Researcher: The target is muconolactone Delta-isomerase from Pseudomonadota.

Target sequence: MLFMVRIKVELPGDMEPAQVKALGDAEADRAIELVQAGRMRKVWRIVGERANFSIWEADSLEDFHADICSLPLHPWMTVDVTPMIEHPATQAYEDRVGPFPTI

Starting nanobody, numbered sequentially along the chain: QVQLQESGGGLVQAGGSLRLSCTTSGFTSDDYLISWFRQAPGEEREFVGAITVISDFPYYADSVKGRFTISRDNAKNTFYLQMNSLKTEDTAVYYCAAVESGKGSAKGYDYWGQGTQVTVSS

Structure prediction before any mutation:
Amino acid sequence: MLFMVRIKVELPGDMEPAQVKALGDAEADRAIELVQAGRMRKVWRIVGERANFSIWEADSLEDFHADICSLPLHPWMTVDVTPMIEHPATQAYEDRVGPFPTI
Amino acid sequence: QVQLQESGGGLVQAGGSLRLSCTTSGFTSDDYLISWFRQAPGEEREFVGAITVISDFPYYADSVKGRFTISRDNAKNTFYLQMNSLKTEDTAVYYCAAVESGKGSAKGYDYWGQGTQVTVSS
Repeated sequence: MLFMVRIKVELPGDMEPAQVKALGDAEADRAIELVQAGRMRKVWRIVGERANFSIWEADSLEDFHADICSLPLHPWMTVDVTPMIEHPATQAYEDRVGPFPTI
Repeated sequence: QVQLQESGGGLVQAGGSLRLSCTTSGFTSDDYLISWFRQAPGEEREFVGAITVISDFPYYADSVKGRFTISRDNAKNTFYLQMNSLKTEDTAVYYCAAVESGKGSAKGYDYWGQGTQVTVSS
């Protein structure tokens, strides 16, 4: 199952710098694990915001929910999820032309 | 109705080990974060480490990384801070705190324990 995800992070203004650093390092570590497991497929910085767009893959809604909730920054996130399937045009291109161009 | 209670504090020699416990009650889901903080006299409260409950994923402040370990029991009621290779600068009152996902607050954490004293002697 594929998901387009938008994540925005808003930390409390009085969070101590050492905690902000520990959260950021742990978020990066957890994100690396999810990428290596094939669960986070791609992530982009939304320019000018502490936010991202990312593509996620999971075998179930429960696994996807657990993966999102495992992010150390999750208590301070706004998470928007759009479920996706392959568009018919992708299959039509591959049937008629060849492999779909990659980004 | 959420309650947190620390235990296991005490006096220990430098280089020694100690295990703190945080017993939790009153949570309605497993979608929360448990954190450990410490405060020495005359200092600001310092982040030590945390664990996400749903994924069982621990992380630590640089000052304790490799020496301290956070874990939980399978009954999901008790969280542990295993402190190894203790130094005199680890002397503080240790607190556990919790935040439920999506609630956020100006203070960062919704629930706090009363604290347990750890004293590391040379």

Modeller: All structures and binding effects here are computed predictions, untested by experiment.

Researcher: The first step is T52N, in CDR2, where the binder's threonine only grazes target C69, S70, L71 and P72. Give me a call: keep, cut, or indifferent?

Modeller: Indifferent; predicted binding is flat, so T52 stays. Asparagine settles against target C69. Elsewhere, binder K65 gains a salt bridge to target D29 while binder F47 loses its backbone hydrogen bond to target E16, among other shifts that may cancel out.

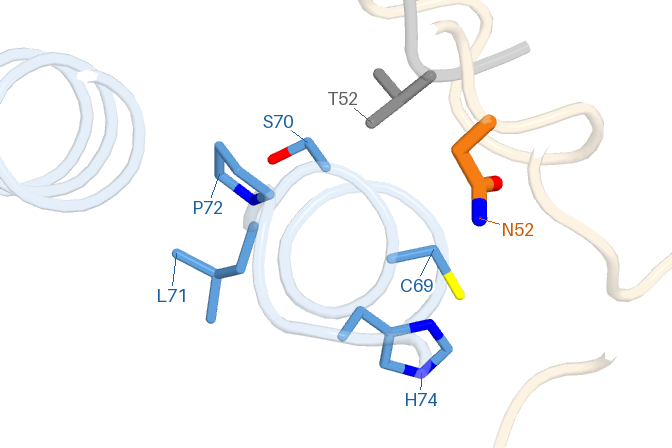
T52N beside target C69, S70, L71, P72 and H74, with the old side chain gray, the new one orange and target residues blue. Each close-up shows one of several predicted models, with close polar atoms joined by dashes; some don't hold up in repeat predictions, and the text doesn't count them.

Researcher: Binder S55, also in CDR2, rests against target S70. Could you check whether S55L gives the target a stronger predicted partner?

Modeller: No, a far weaker one. The variant has no reliable modelled placement, so its contacts are unknown. Leucine may be too bulky so close to the target helix.

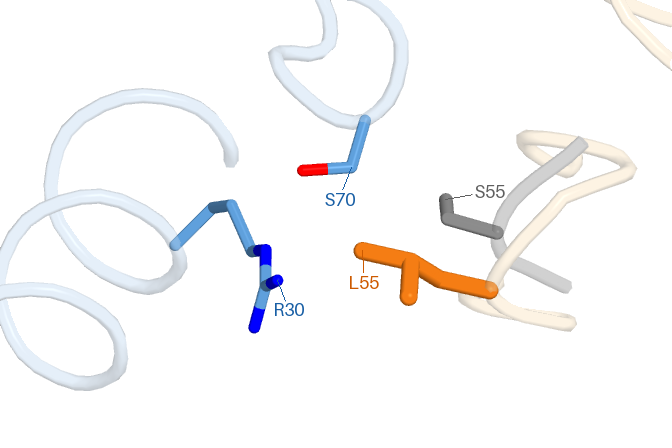
S55L with target R30 and S70.

Researcher: Binder D31 in CDR1 brushes target C69 and H74, and binder S105 in CDR3 brushes target P12. Say whether D31A+S105G raises predicted binding.

Modeller: It does, making this the best design so far. A31 packs against target C69, G105 lightly meets target E10, P75, W76 and T78, and binder I54 gains contact with target S70. Trimming two polar side chains may let the loops sit closer, though this step cannot separate the mutations.

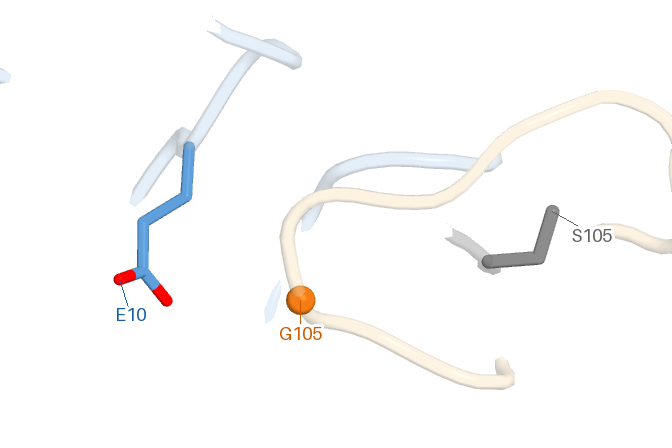
S105G near target E10, with the old binder laid onto the new pose.

Researcher: G105S restores the serine while keeping A31. Given how lightly the glycine touches the target, would that strengthen the modelled grip?

Modeller: No, it weakens the predicted grip, so G105 stays. Serine only skims target P75 and W76. This shows that the glycine contributes in its own right, perhaps by allowing a backbone shape that serine disfavors.

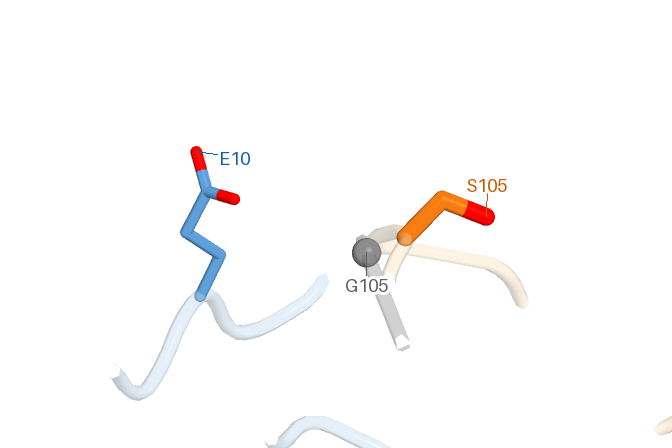
G105S near target E10.

Researcher: Binder K107, in CDR3, hydrogen-bonds through its backbone to target W76. Is K107S tolerated without loss of predicted affinity?

Modeller: No, much of the predicted affinity is lost. Serine keeps that backbone bond, and the only contact to go is between binder I54 and target S70. The contacts do not explain so large a drop.

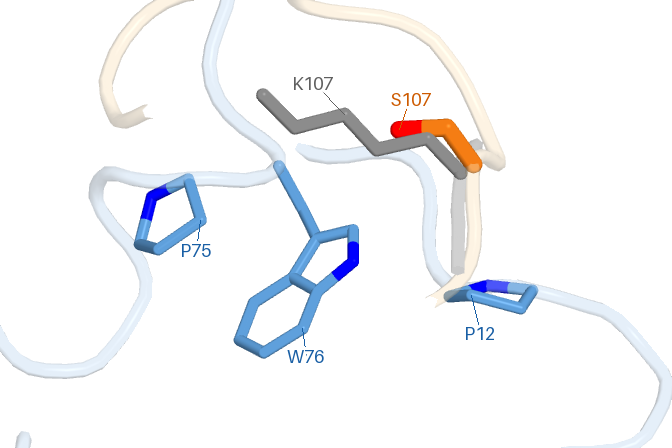
K107S with target P12, P75 and W76.

Researcher: Binder L33, in CDR1, lies against target P75 and W76. Describe the predicted binding consequence of L33Y.

Modeller: Decline. Tyrosine hydrogen-bonds to the backbone of target C69 and L71 and packs against P72, H74 and P75. However, binder positions 33 and 99 both lose target W76, and binder I54 loses target S70. The large ring may win its bonds by displacing its neighbors.

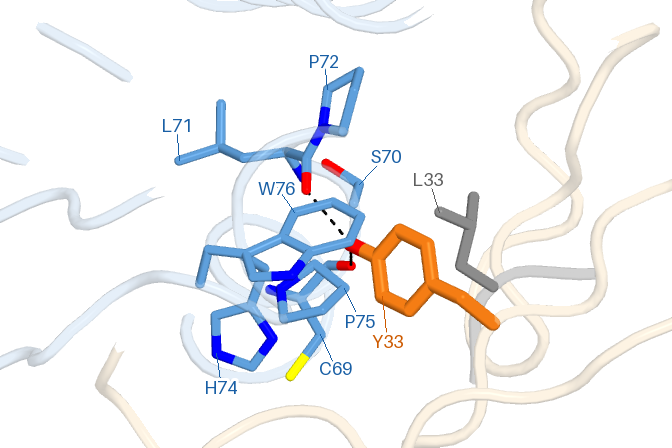
L33Y among target C69, L71, P72, H74, P75 and W76.

Researcher: Binder I54 in CDR2 covers target A66, C69 and S70, while binder S101 in CDR3 touches and hydrogen-bonds to target H74. What is your call on I54V+S101Q: keep, cut, or indifferent?

Modeller: Cut; predicted binding worsens sharply, and no dependable pose emerges. Valine might cover less of the helix, or glutamine might be too long to fit beside target H74. Either or both could be responsible.

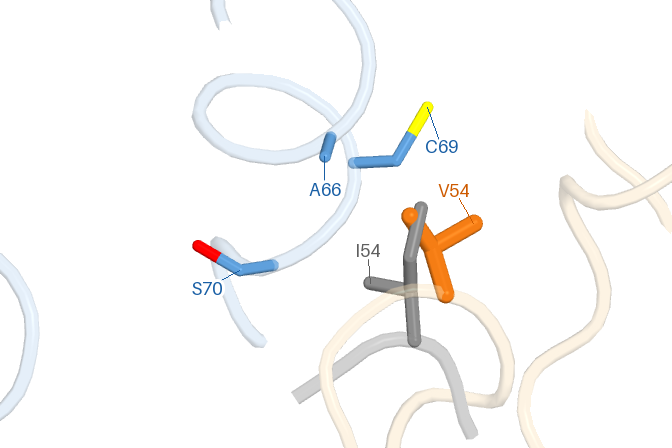
I54V with target A66, C69 and S70.

Researcher: In the binder's CDR3, V99 sits against target P75 and W76, and A106 against target E10. Does V99W+A106W make a stronger predicted partner than the best design so far?

Modeller: No, a much weaker one, with no trustworthy placement on the target. Both small side chains already reach the surface, so there is probably too little room for at least one of the tryptophans.

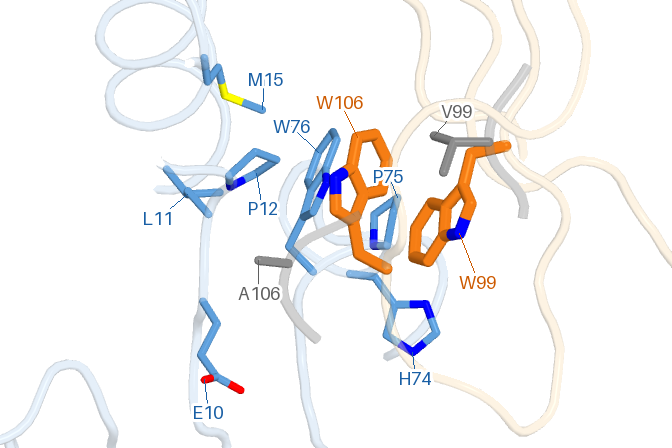
V99W+A106W laid onto the earlier design's pose, near target E10, P12, H74, P75 and W76.

Researcher: Back in CDR2, binder T52 now makes only glancing contact with target S70 and P72. Say whether T52V raises modelled binding.

Modeller: It does, by a large predicted margin, and V52 joins A31 and G105 in the best design so far. Valine packs against both target residues. It has nearly the shape of threonine, with a methyl replacing the hydroxyl, which probably suits the nonpolar proline ring. That would also fit polar asparagine bringing no gain.

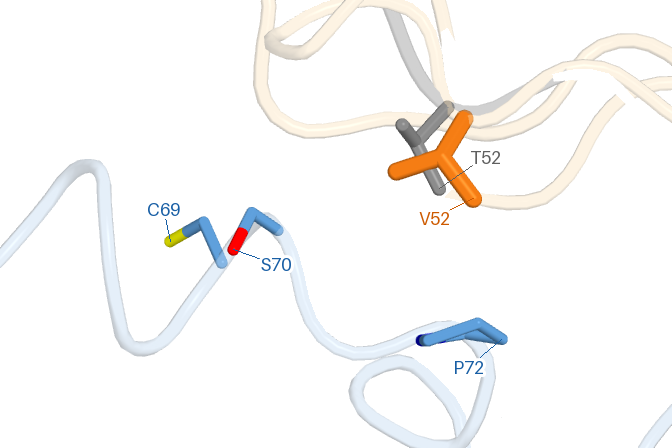
T52V with target C69, S70 and P72.

Researcher: V52I adds one carbon to that valine, seated against target S70 and P72. Would it strengthen the modelled grip?

Modeller: No, it greatly weakens the predicted grip. Isoleucine keeps both contacts, and binder Y109 gains a hydrogen bond to target Q19. But binder F57 loses target P72, and binder K107 loses a hydrogen bond to target D14 and a salt bridge to target E16. The space seems to be valine-sized, with extra bulk shifting the binder.

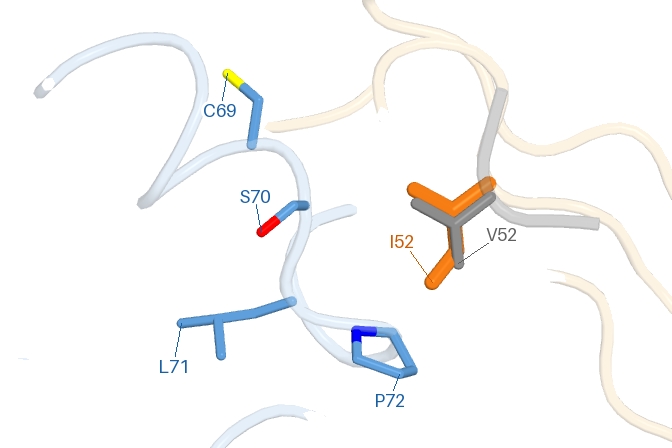
V52I with target C69, S70, L71 and P72.

Researcher: Two binder CDR3 residues meet target W76: G108 through a backbone hydrogen bond, and Y109 through packing. Is G108A+Y109N tolerated without loss of computed affinity?

Modeller: No, computed affinity falls steeply. A108 now contacts target D14 and M15, with a backbone hydrogen bond to D14, and N109 hardly reaches target Q19. Binder L33 and G102 lose their contacts with target P75. Letting go of target P75 and W76 is a likely cause, though this step cannot assign it to one mutation.

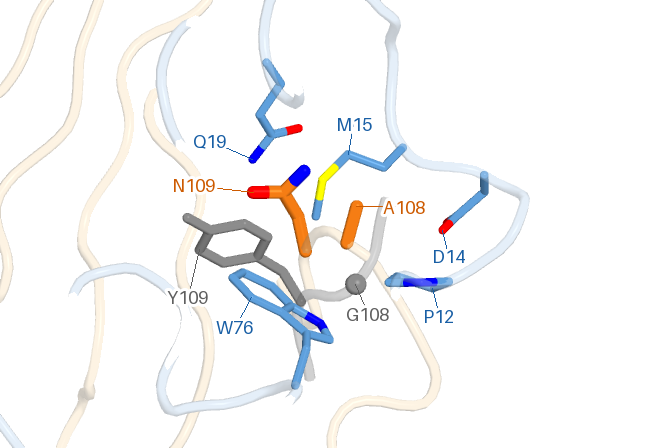
G108A+Y109N with target P12, D14, M15, Q19 and W76.

Researcher: Binder Y59 in CDR2 spans target A22, L23, A26 and P72, and binder G102 in CDR3 shares a backbone-to-backbone hydrogen bond with target P75. What is predicted for binding with Y59E+G102A?

Modeller: Decline, and a large one. E59 retains only target A22 and A26 and brings its negative charge near target D25 and D29, while A102 has no stable contact. Repulsion, reduced packing and the missing backbone bond could all contribute.

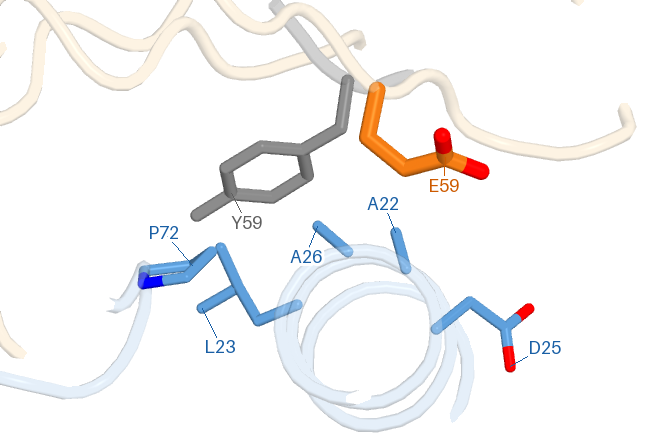
Y59E with target A22, L23, D25, A26 and P72.

Researcher: Y109I changes only the binder tyrosine that leans on target W76. Keep, cut, or indifferent?

Modeller: Cut; predicted binding is far worse. Isoleucine leaves target W76 and just grazes Q19. Binder Y32 picks up target H74 and P75, but binder A31, Y59 and G102 each lose a contact. Hydrophobicity alone appears insufficient: like asparagine, isoleucine lacks the reach and flat face of the ring.

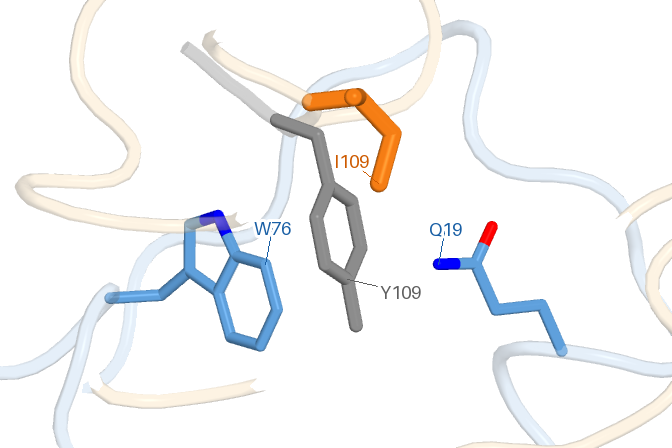
Y109I with target Q19 and W76.

Researcher: Binder E100 and S101, in CDR3, each make only faint contact with target P75. Check whether E100F+S101D gives the target a stronger predicted partner.

Modeller: No, a weaker one. Neither new residue holds a steady contact. Despite some added packing elsewhere, binder V99 loses target W76, binder A31 loses target C69, and binder G102 loses its bond to target P75. The pair may act indirectly, by reshaping CDR3.

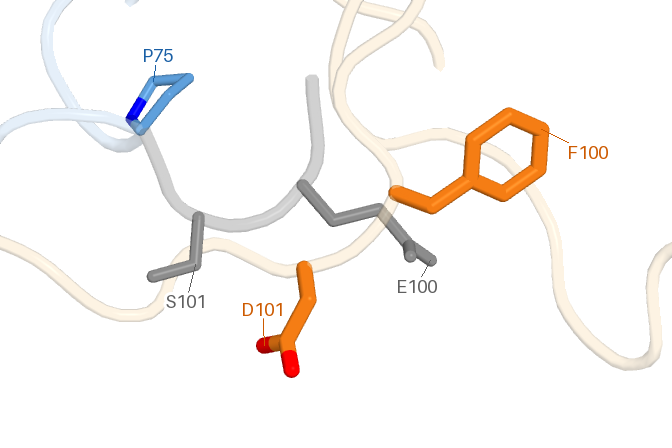
E100F+S101D near target P75.

Researcher: With V52 in place, binder K107 has different partners: it packs against target D14, hydrogen-bonds to D14 and Q19, and forms a salt bridge with target E16. Say whether K107S raises predicted binding in this setting.

Modeller: It doesn't; it lowers it. Serine trades those contacts for a backbone hydrogen bond to target W76, while binder G108 loses its own bond there. Lysine's length and charge plausibly suit this acidic patch, although the earlier loss involved no salt bridge, so that is at most part of the reason.

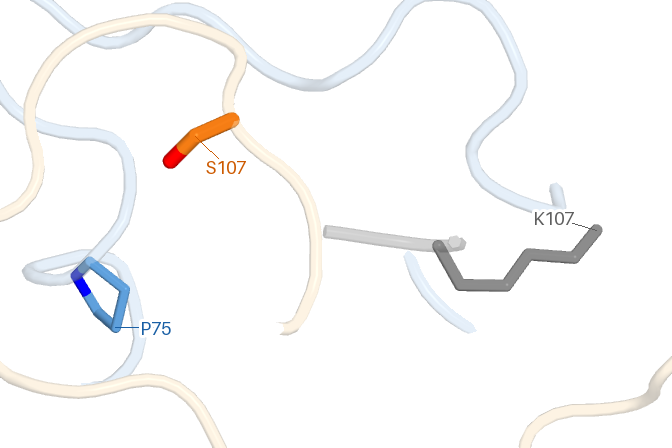
K107S near target P75, with the old binder laid onto the new pose.

Researcher: Binder L33 still rests on target P75 and W76. Would L33Q strengthen how the binder is expected to grip the target?

Modeller: Yes, it strengthens predicted binding and is carried into the best design so far. Glutamine stays against target P75 and hydrogen-bonds to the backbone of P72. Binder D62, S101 and A106 gain packing, while A31, G102 and K107 each lose a contact. A slim, flexible amide can probably reach the target backbone without the crowding suspected for tyrosine.

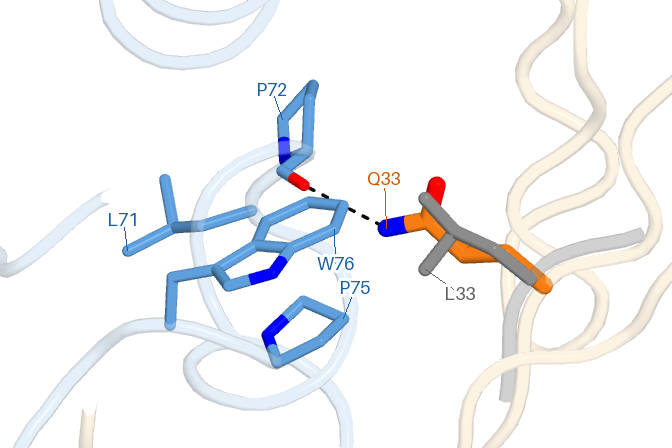
L33Q with target L71, P72, P75 and W76.

Researcher: Binder Y59 still bridges target A22, L23, A26 and P72. Is Y59N tolerated without loss of predicted affinity?

Modeller: No, predicted affinity drops heavily. Asparagine reaches only target A26, while binder A106 loses target P12 and binder K107 loses target P75. No charge is added this time, which suggests that losing the ring is costly in itself.

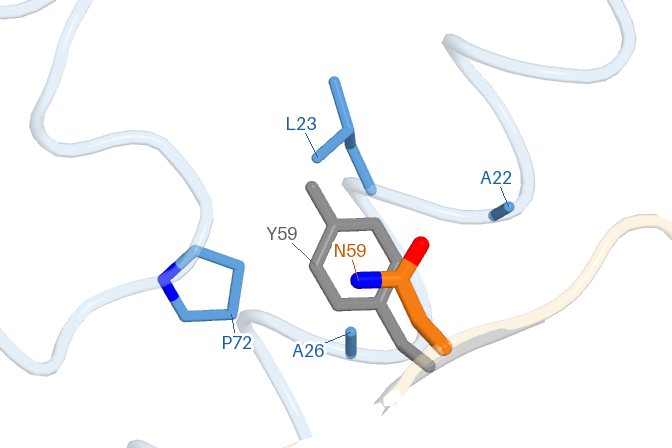
Y59N with target A22, L23, A26 and P72.

Researcher: Which design ranks best overall?

Modeller: The one carrying D31A+L33Q+T52V+S105G. It is predicted to bind far better than the start, and its interface is modelled with confidence.

Final sequence: QVQLQESGGGLVQAGGSLRLSCTTSGFTSDAYQISWFRQAPGEEREFVGAIVVISDFPYYADSVKGRFTISRDNAKNTFYLQMNSLKTEDTAVYYCAAVESGKGGAKGYDYWGQGTQVTVSS

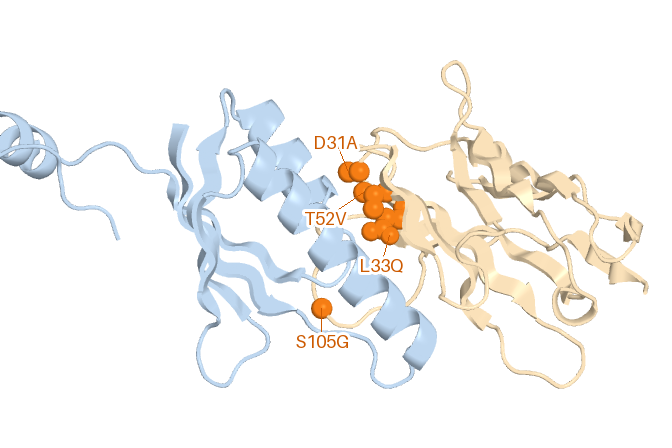
The whole final complex, with the target pale blue, the binder pale orange and side chains that differ from the start as orange spheres.

Researcher: What does this target want from a binder?

Modeller: The predictions favor close coverage of the target loop around P72, P75 and W76 and of the neighboring helices. Binder V52, F57 and Y59 converge on target P72, with I54 and S55 against target S70. Binder V99 and Y109 hold target W76, supported by backbone hydrogen bonds from binder G102 and K107 to the same loop. The binder's framework takes part too, with F37 and F47 on target Q19 and D62 paired with target K21, though no step varies those positions.

In the binder, they favor valine at 52, a slender hydrogen-bonding glutamine at 33, tyrosine rings at 59 and 109, glycine at 105 and lysine at 107. Binder A31, I54, V99, S101, G102, A106 and G108 are reasonable to retain, but the evidence for them comes only from paired mutations.

They disfavor large side chains at binder positions 33, 52 and 55, removing either tyrosine ring, and possibly negative charge facing target D25 and D29. They also favor judging each new contact against what it displaces, since added hydrogen bonds can accompany weaker predicted binding when the packing around target P72 or W76 slips.